# Side-chain chemistry at an antibody interface with a cupin protein

The site considered here, on a cupin domain-containing protein from Chloroflexota, mixes acidic and basic side chains with small nonpolar patches and exposed main chain. An antibody Fv that covers these strands and loops must bury the nonpolar surface while finding partners for polar groups that would otherwise be satisfied by water.

Target sequence: MQAFGDYTVVSHHEFPECSLRVLRLEPGQEVAPHYHAHCAQSYLALDGSVEVRVGEVRTVLAPGQAQRVPTGQVHGIRPVGGPATVLSVSVPPLRADDHFPIGAATGEVVSRE

Starting Fv: VH: EVQLVESGGGLVQPGGSLRLSCAASGFTASKTWIHWVRQAPGKGLEWVASILAAPGLIYYADSVKGRFTISADTSKNTAYLQMNSLRAEDTAVYYCARVSLYWGDDPYIRRDYWGQGTLVTVSS VL: DIQMTQSPSSLSASVGDRVTITCRASQSIDDALAWYQQKPGKAPKLLIYSATTLQSGVPSRFSGSRSGTDFTLTISSLQPEDFATYYCQQSYDQPYTFGQGTKVEIK

Predicted complex (target, then binder):
């Protein structure tokens, strides 16, 4: 059994105040543990259910439910019970260079490729 | 195998300066959160400052903002707390700590690593 | 900042007693709460994280619970080694604030 860090970005929208991403997660896919240094995020389940981990807290979101991610907090997402679609809102807008993966076994920032 | 050792405490006069060191082993200090927590004699724990040096997130308590500077030296695997304009109320044992979340397990595991502390006394 | 109001500030108890310590957060922090034990001259020791998760090696007589923004540490049957000061700390958002502490003393 192998968990993947892959997911599909269905859409990305950038505004002066925030960025929006619609993510699709199939079973076995995930948003792997990471953090952002320059934005806070919110995740909202649009279809299906997701487990969102934020720091030491784990929450399952049903459609219509949301979870805040403070700046600098490690977080990740996995689908629960089937495929899921999630809205990600970043405030201020997510920067291309603002994604810092965490080694699951070390708890340390992973060096960029 | 993870260890944190504080050093640099001592007696200093009000208005003076002192630099504390938190030497880390068993992990890369610049790639994880390092925290300074202090405890005045007979008092409770007070968070002071935090750093994640890669990429450079730094937070301070209001009580020390503008006077204390937290930093890290990757080549020495050491975090520092530079304390300037010291006051009597800064007298405390200063601990450094690493709080780590290990996400390889389900559920994840949290581990704390604390040093033994270094005493700073600010007195005339 | 998130304020953590811990009570009582101290208590006296006998070996075998059930002891309850509470913390209230000034806002929602989900389950992002830790409990520490500290003995004189020692660094704090993590007992519980994520409000209810017992740290490895911590005796099962310790437990944590949450109701909204109210958090409770319970020692089901106090032992001689449990006489110490206990702190809660929120891990939800910076600054990661502590409660004021609860000193548990022998009656």

Binder residues carry the prefix H: or L: for the heavy or light chain, and unprefixed residues belong to the target. Numbering is sequential along each chain and follows no antibody scheme. All structures and binding changes described here are predictions of a computational model, not experimental observations. Each design is made from, and compared with, the best one so far, called the baseline.

## The heavy and light loops around Glu56

With H:T28G/H:Y102V/H:Y108E, predicted affinity falls. In the baseline, H:Thr28 hydrogen-bonds to Glu108, H:Tyr102 rests on Ala105 and Thr106, and H:Tyr108 covers Gly55 and Glu56 while bonding to the Glu56 main chain. The variant has no reliable modelled placement. A carboxylate beside Glu56 is a plausible liability, but its effect cannot be separated from the other changes.

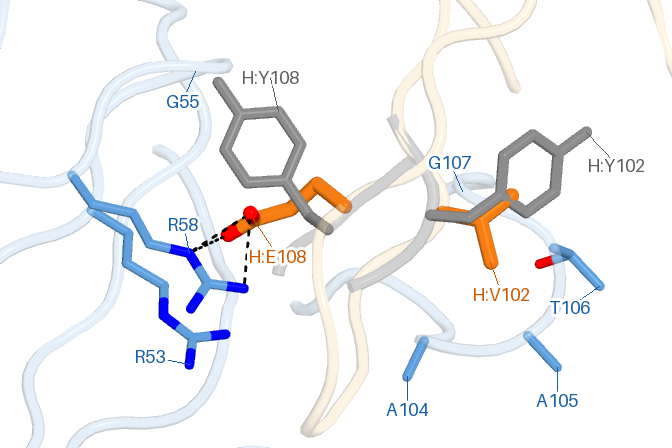
H:Y102V/H:Y108E is shown with old side chains in gray, new ones in orange and target residues, including Arg53, Gly55, Ala105 and Thr106, in blue. Here and below, any dashes link polar atoms that lie close in one sampled model; a bond that most other predictions lack is treated as absent in the text.

The design H:Y59L/L:S91G is predicted to bind far more weakly. H:Tyr59 only grazes Thr71, whereas L:Ser91, in CDR-L3, hydrogen-bonds to Glu56 and, through its main chain, to Gln73. Glycine removes the hydroxyl and adds flexibility, which may explain the loss, although the new complex is too uncertain to confirm this.

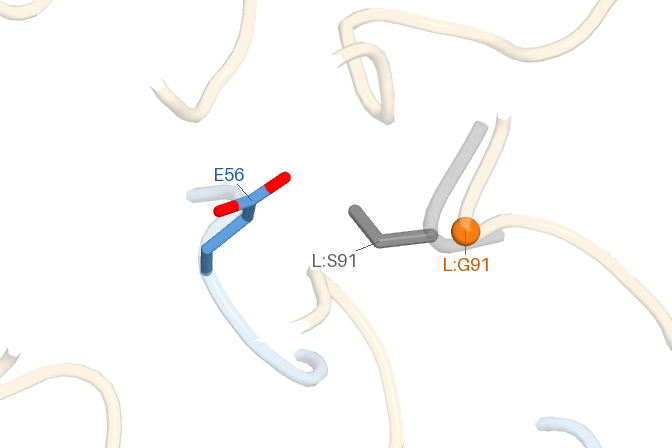
L:S91G is shown beside Glu56, with the variant overlaid on the baseline pose.

For H:G104H/H:Y108R/L:S91I, predicted affinity falls sharply. H:Gly104 has no persistent partner, but the other replaced residues both engage Glu56. Arginine might seem a match for that acid, yet it arrives together with a branched, nonpolar isoleucine in place of the serine. No dependable structure emerges to distinguish their effects.

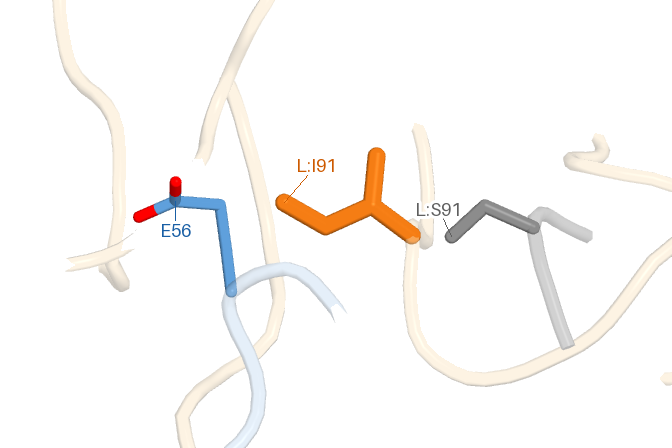
L:S91I is shown next to Glu56.

Combining H:Y108E/L:Y96N produces a large fall in predicted affinity. The first substitution again puts an acid where a ring lay against Gly55 and Glu56, and the second removes a tyrosine at the fringe of Gln73. The new contacts are unresolved. Because the fall exceeds that of the earlier design containing H:Y108E, L:Tyr96 may matter more than its slight contact suggests.

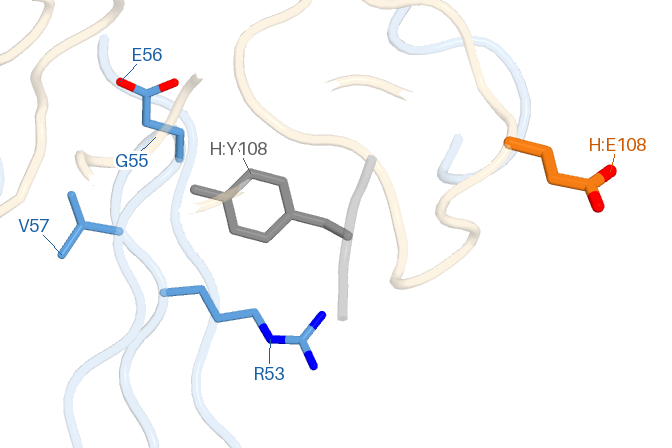
H:Y108E is superimposed on the baseline pose near Arg53, Gly55, Glu56 and Val57.

## The CDR-H3 tip and its surroundings

With H:W103S/H:D106E/L:S50W, the Fv is predicted to bind much more weakly. H:Trp103 nestles among Pro33, Arg53, Val74, His75, Gly76 and Ala104, and its main chain pairs with that of Ala104. H:Asp106 forms salt bridges with Arg53 and Arg58, and L:Ser50 bonds to the Glu56 main chain. The variant cannot be placed with confidence. Stripping the indole from its niche and adding bulk beside Glu56 could both contribute.

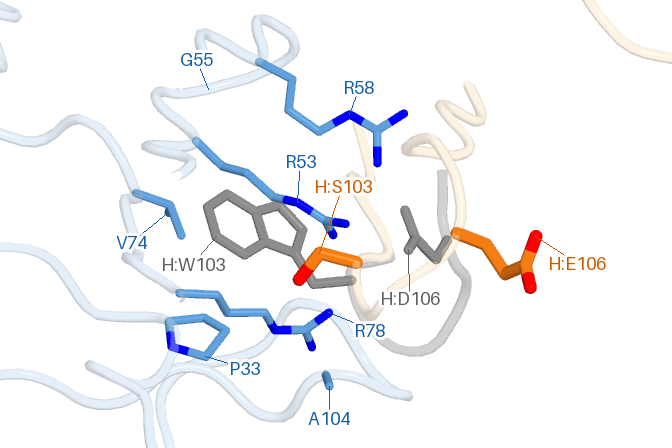
H:W103S/H:D106E is overlaid on the baseline pose among Pro33, Arg53, Arg58, Val74 and Ala104.

The pair H:G104K/H:P107E leaves predicted affinity about the same, and neither substitution is kept. The original residues make no lasting target contact. The lysine makes none either, and the glutamate only skims Arg53 and Arg58. Complementary charge seems to offer little when the groups meet so loosely.

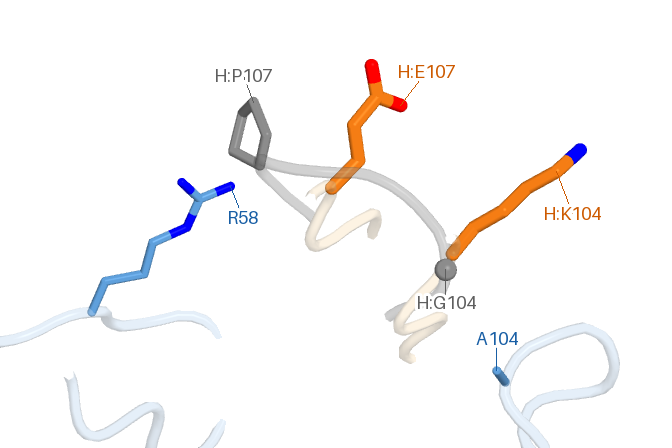
H:G104K/H:P107E is shown with Arg58 and Ala104.

## CDR-H2 and the light-chain contacts

The design H:L52F/L:D31S/L:D93E is predicted to bind about as tightly as the baseline, which is retained. H:Phe52 keeps the leucine's contact with Tyr35 and also reaches Val109, while L:Ser31 stays against Val57. L:Glu93 preserves the salt bridge to Arg68 and the packing against Pro70. Nearby, L:Tyr92 gains a hydrogen bond to Arg68 and contact with Pro70, but H:Ala54 loses its main-chain bond to Tyr35. These gains and losses may cancel.

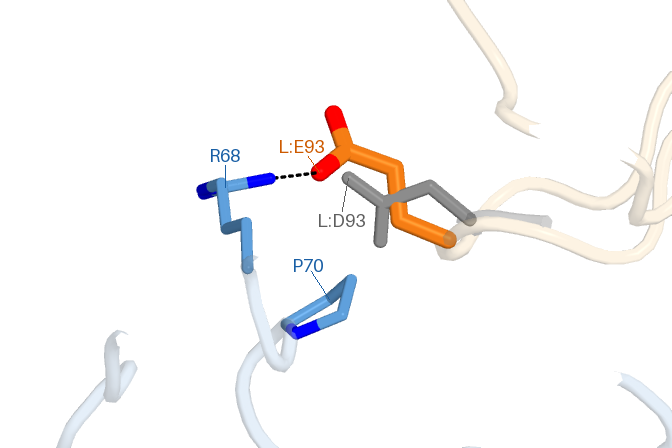
L:D93E is shown beside Arg68 and Pro70.

On its own, L:S91Y makes predicted affinity fall steeply. The serine's hydrogen bond to Glu56 depends on a hydroxyl held close to the main chain, whereas tyrosine carries its hydroxyl beyond a bulky ring. No trustworthy pose is obtained, but here the loss belongs to a single position. Together with the glycine and isoleucine designs, it suggests a need for both small size and hydrogen bonding.

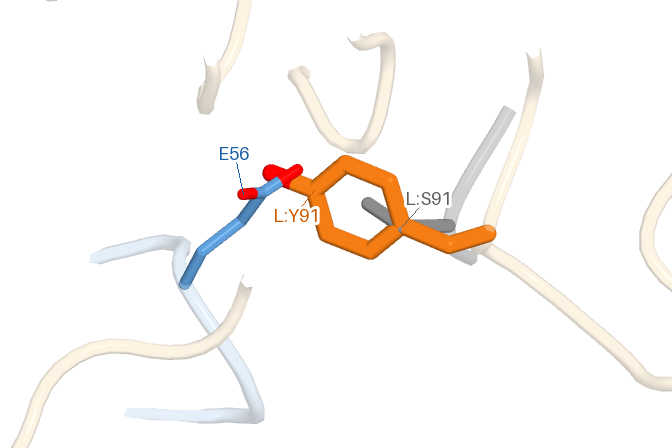
L:S91Y is laid onto the baseline pose next to Glu56.

For H:L57R/H:Y59D/H:L101K, the prediction is again far weaker binding. H:Leu57 lies against Ala37, H:Tyr59 at the edge of Thr71, and H:Leu101 of CDR-H3 over Gly55 and Glu56. All become charged, and the resulting arrangement is uncertain. Lysine could in principle pair with Glu56, but the cost of removing water from charges at packed positions may outweigh that attraction.

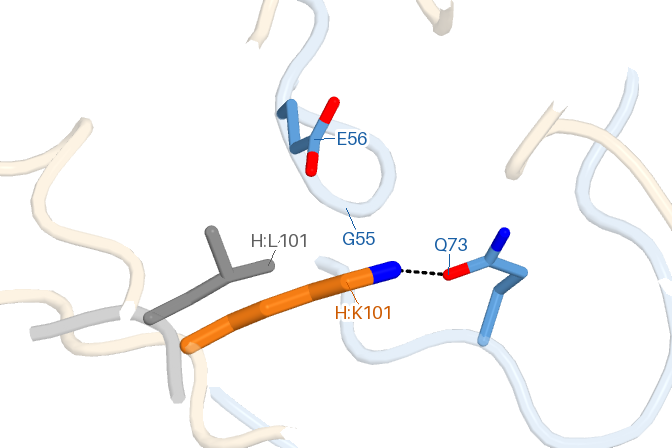
H:L101K is shown with Gly55, Glu56 and Gln73.

## Aromatic and basic residues of CDR-H3

Predicted affinity is essentially unchanged by H:R98K/H:Y102V/H:Y108L, which is not carried forward. H:Lys98 lacks the arginine's hydrogen bond to the Thr106 main chain, and H:Val102 merely brushes Ala104 and Ala105. H:Leu108 still covers Glu56 but gives up the tyrosine's hydrogen bond and its contact with Gly55. Neither ring therefore appears essential, and uncharged packing may be enough at H:108, where the designs bearing glutamate or arginine fare poorly.

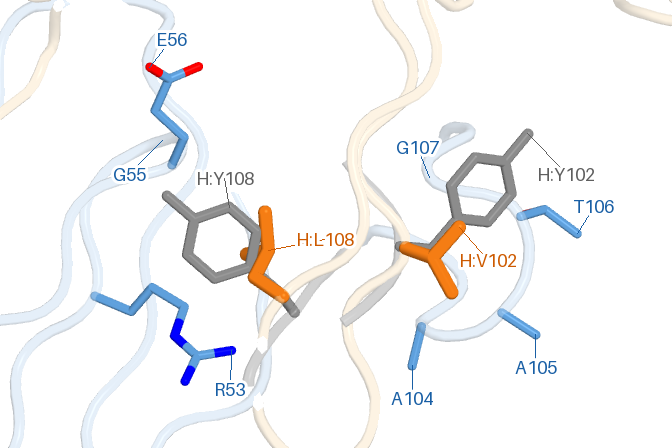
H:Y102V/H:Y108L is shown near Gly55, Glu56, Ala104, Ala105 and Thr106.

The design H:L52S/H:W103Y is predicted to bind far more weakly. Serine offers Tyr35 less nonpolar surface than H:Leu52 does, and tyrosine is smaller than the tryptophan seated between Pro33, Arg53 and Val74. An aromatic ring alone may not fill that niche, although paired substitutions and an ill-defined complex leave the cause open.

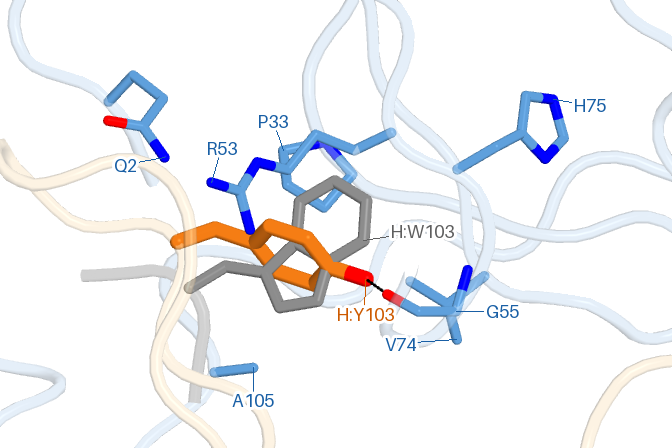
H:W103Y is shown among Pro33, Arg53, Val74 and His75.

With H:P55I/H:W103D/H:R110H, predicted affinity falls greatly. In the baseline, H:Pro55 contacts Tyr35 and Phe100, and H:Arg110 forms a salt bridge with Glu56. The variant's contacts cannot be assigned. Aspartate presumably cannot replace the indole's broad packing, and histidine, shorter and mostly neutral, is an unlikely substitute for arginine.

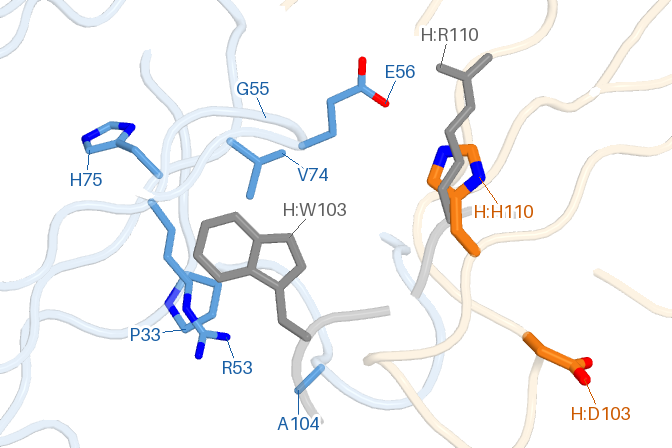
H:W103D/H:R110H is overlaid on the baseline pose with Pro33, Arg53, Glu56 and Val74.

## The light-chain edge near Val57 and Arg68

With L:D31G/L:D93E, predicted affinity rises, and this design becomes the baseline. L:Gly31 retains little of the aspartate's contact with Val57. L:Glu93 maintains the interactions with Arg68 and Pro70, and L:Tyr92 now lies against Pro70 too. That added packing also appears in the earlier, neutral design containing L:D93E, so it is not a full explanation. Removing a carboxylate from beside nonpolar Val57 may help, but neither substitution is isolated.

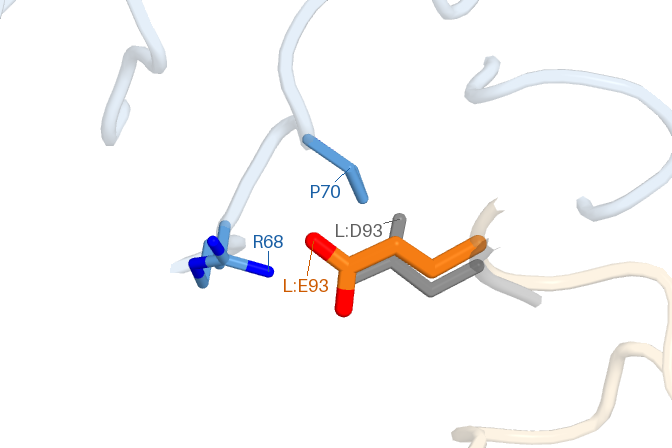
L:D93E is shown with Arg68 and Pro70.

The design H:G104D/L:D30S/L:G31S is predicted to bind more weakly and is set aside. H:Asp104 loses the glycine's faint contact with Arg53. L:Ser30 rests on Val57 in place of the aspartate's hydrogen bond to Gln67, and L:Ser31 remains at the margin of Val57. Elsewhere, H:Tyr108 gains a bond to the Val57 main chain, while H:Lys31 parts from Val109. These mixed changes identify no clear cause.

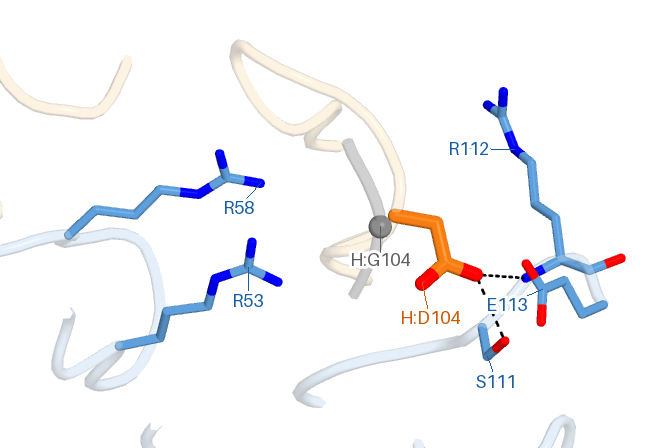
H:G104D is shown with Arg53, Arg58, Ser111, Arg112 and Glu113.

## Heavy-chain packing and the base of CDR-H3

The combination H:A54V/H:L101I/L:D30S is predicted to bind more tightly, and all three substitutions join the baseline. Each new residue keeps its predecessor's role: H:Val54 bonds through its main chain to Tyr35, H:Ile101 covers Gly55 and Glu56, and L:Ser30 bonds to Gln67. New hydrogen bonds link H:Tyr108 to Arg53 and L:Tyr92 to the Arg68 main chain. The β-branched side chains may steady their loops, though individual contributions are unknown.

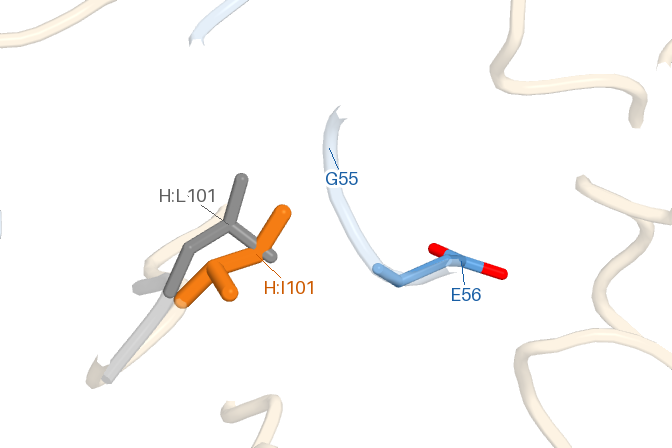
H:L101I is shown against Gly55 and Glu56.

Predicted affinity rises with H:R98L alone, which is also kept. The arginine at the base of CDR-H3 bonds to the Thr106 main chain, whereas leucine has no stable target partner. H:Val54 gains contact with Phe100, while H:Thr28 loses its previous hydrogen bonds to Glu108 and H:Lys31 leaves Val109. These contacts do not readily explain the gain. One possibility is that removing the long, charged side chain lets the target's C-terminal loop settle differently.

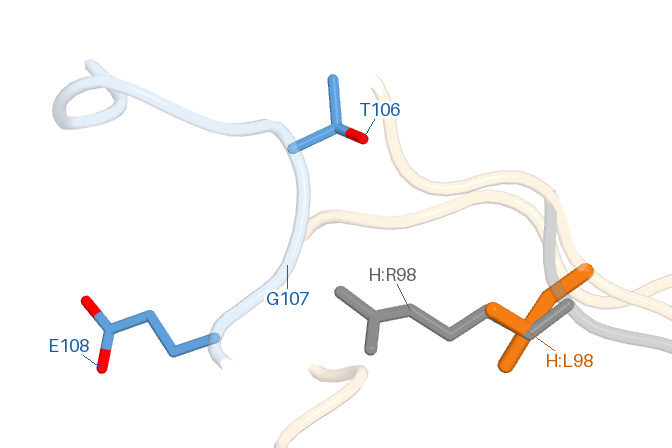
H:R98L is shown near Thr106, Gly107 and Glu108.

## The assembled interface

The best design overall carries H:A54V/H:R98L/H:L101I/L:D30S/L:D31G/L:D93E. It is predicted to bind far more tightly than the starting Fv, and its interface is modelled with confidence.

Final Fv: VH: EVQLVESGGGLVQPGGSLRLSCAASGFTASKTWIHWVRQAPGKGLEWVASILAVPGLIYYADSVKGRFTISADTSKNTAYLQMNSLRAEDTAVYYCALVSIYWGDDPYIRRDYWGQGTLVTVSS VL: DIQMTQSPSSLSASVGDRVTITCRASQSISGALAWYQQKPGKAPKLLIYSATTLQSGVPSRFSGSRSGTDFTLTISSLQPEDFATYYCQQSYEQPYTFGQGTKVEIK

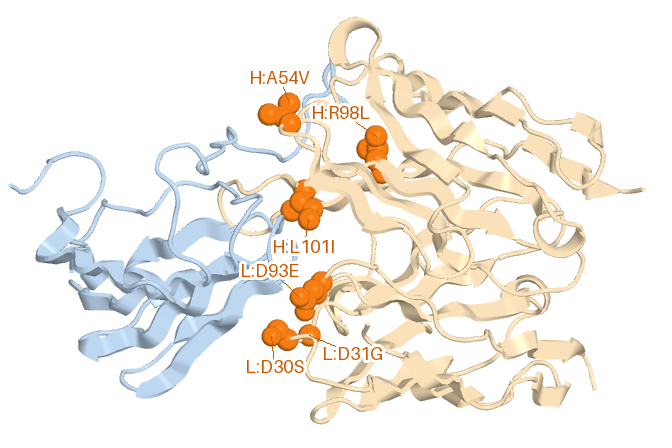
The whole final complex is shown with the target in pale blue, the binder in pale orange and side chains that differ from the start as orange spheres.

The predictions favor a binder that surrounds Glu56 with a positive charge at H:110, small hydrogen-bonding serines at L:50 and L:91, and uncharged packing from H:Ile101, H:Tyr108 and L:Tyr49. Alongside, they favor tryptophan at H:103 against Pro33, Arg53, Val74 and Ile102, with acids at H:106 and L:93 facing Arg58 and Arg68, respectively.

Around this center, the preferred design uses nonpolar CDR-H2 residues to cover Tyr35, Ala37 and Phe100, and small neutral residues at L:30 and L:31. It has leucine at H:98 and holds the target's C-terminal loop through main-chain pairing of H:Trp103 with Ala104, H:Ile101 with Thr106, H:Thr28 with Glu108 and H:Gly26 with Val110.

The clearest change to avoid is added bulk at L:91. Combined substitutions also argue against removing that serine's hydroxyl, shrinking H:Trp103, or placing charge at the packed positions H:57, H:101 and H:108. Predicted affinity benefits from preserving the chemistry of the central contacts while adjusting side-chain shape and trimming charges that form no salt bridge with the target.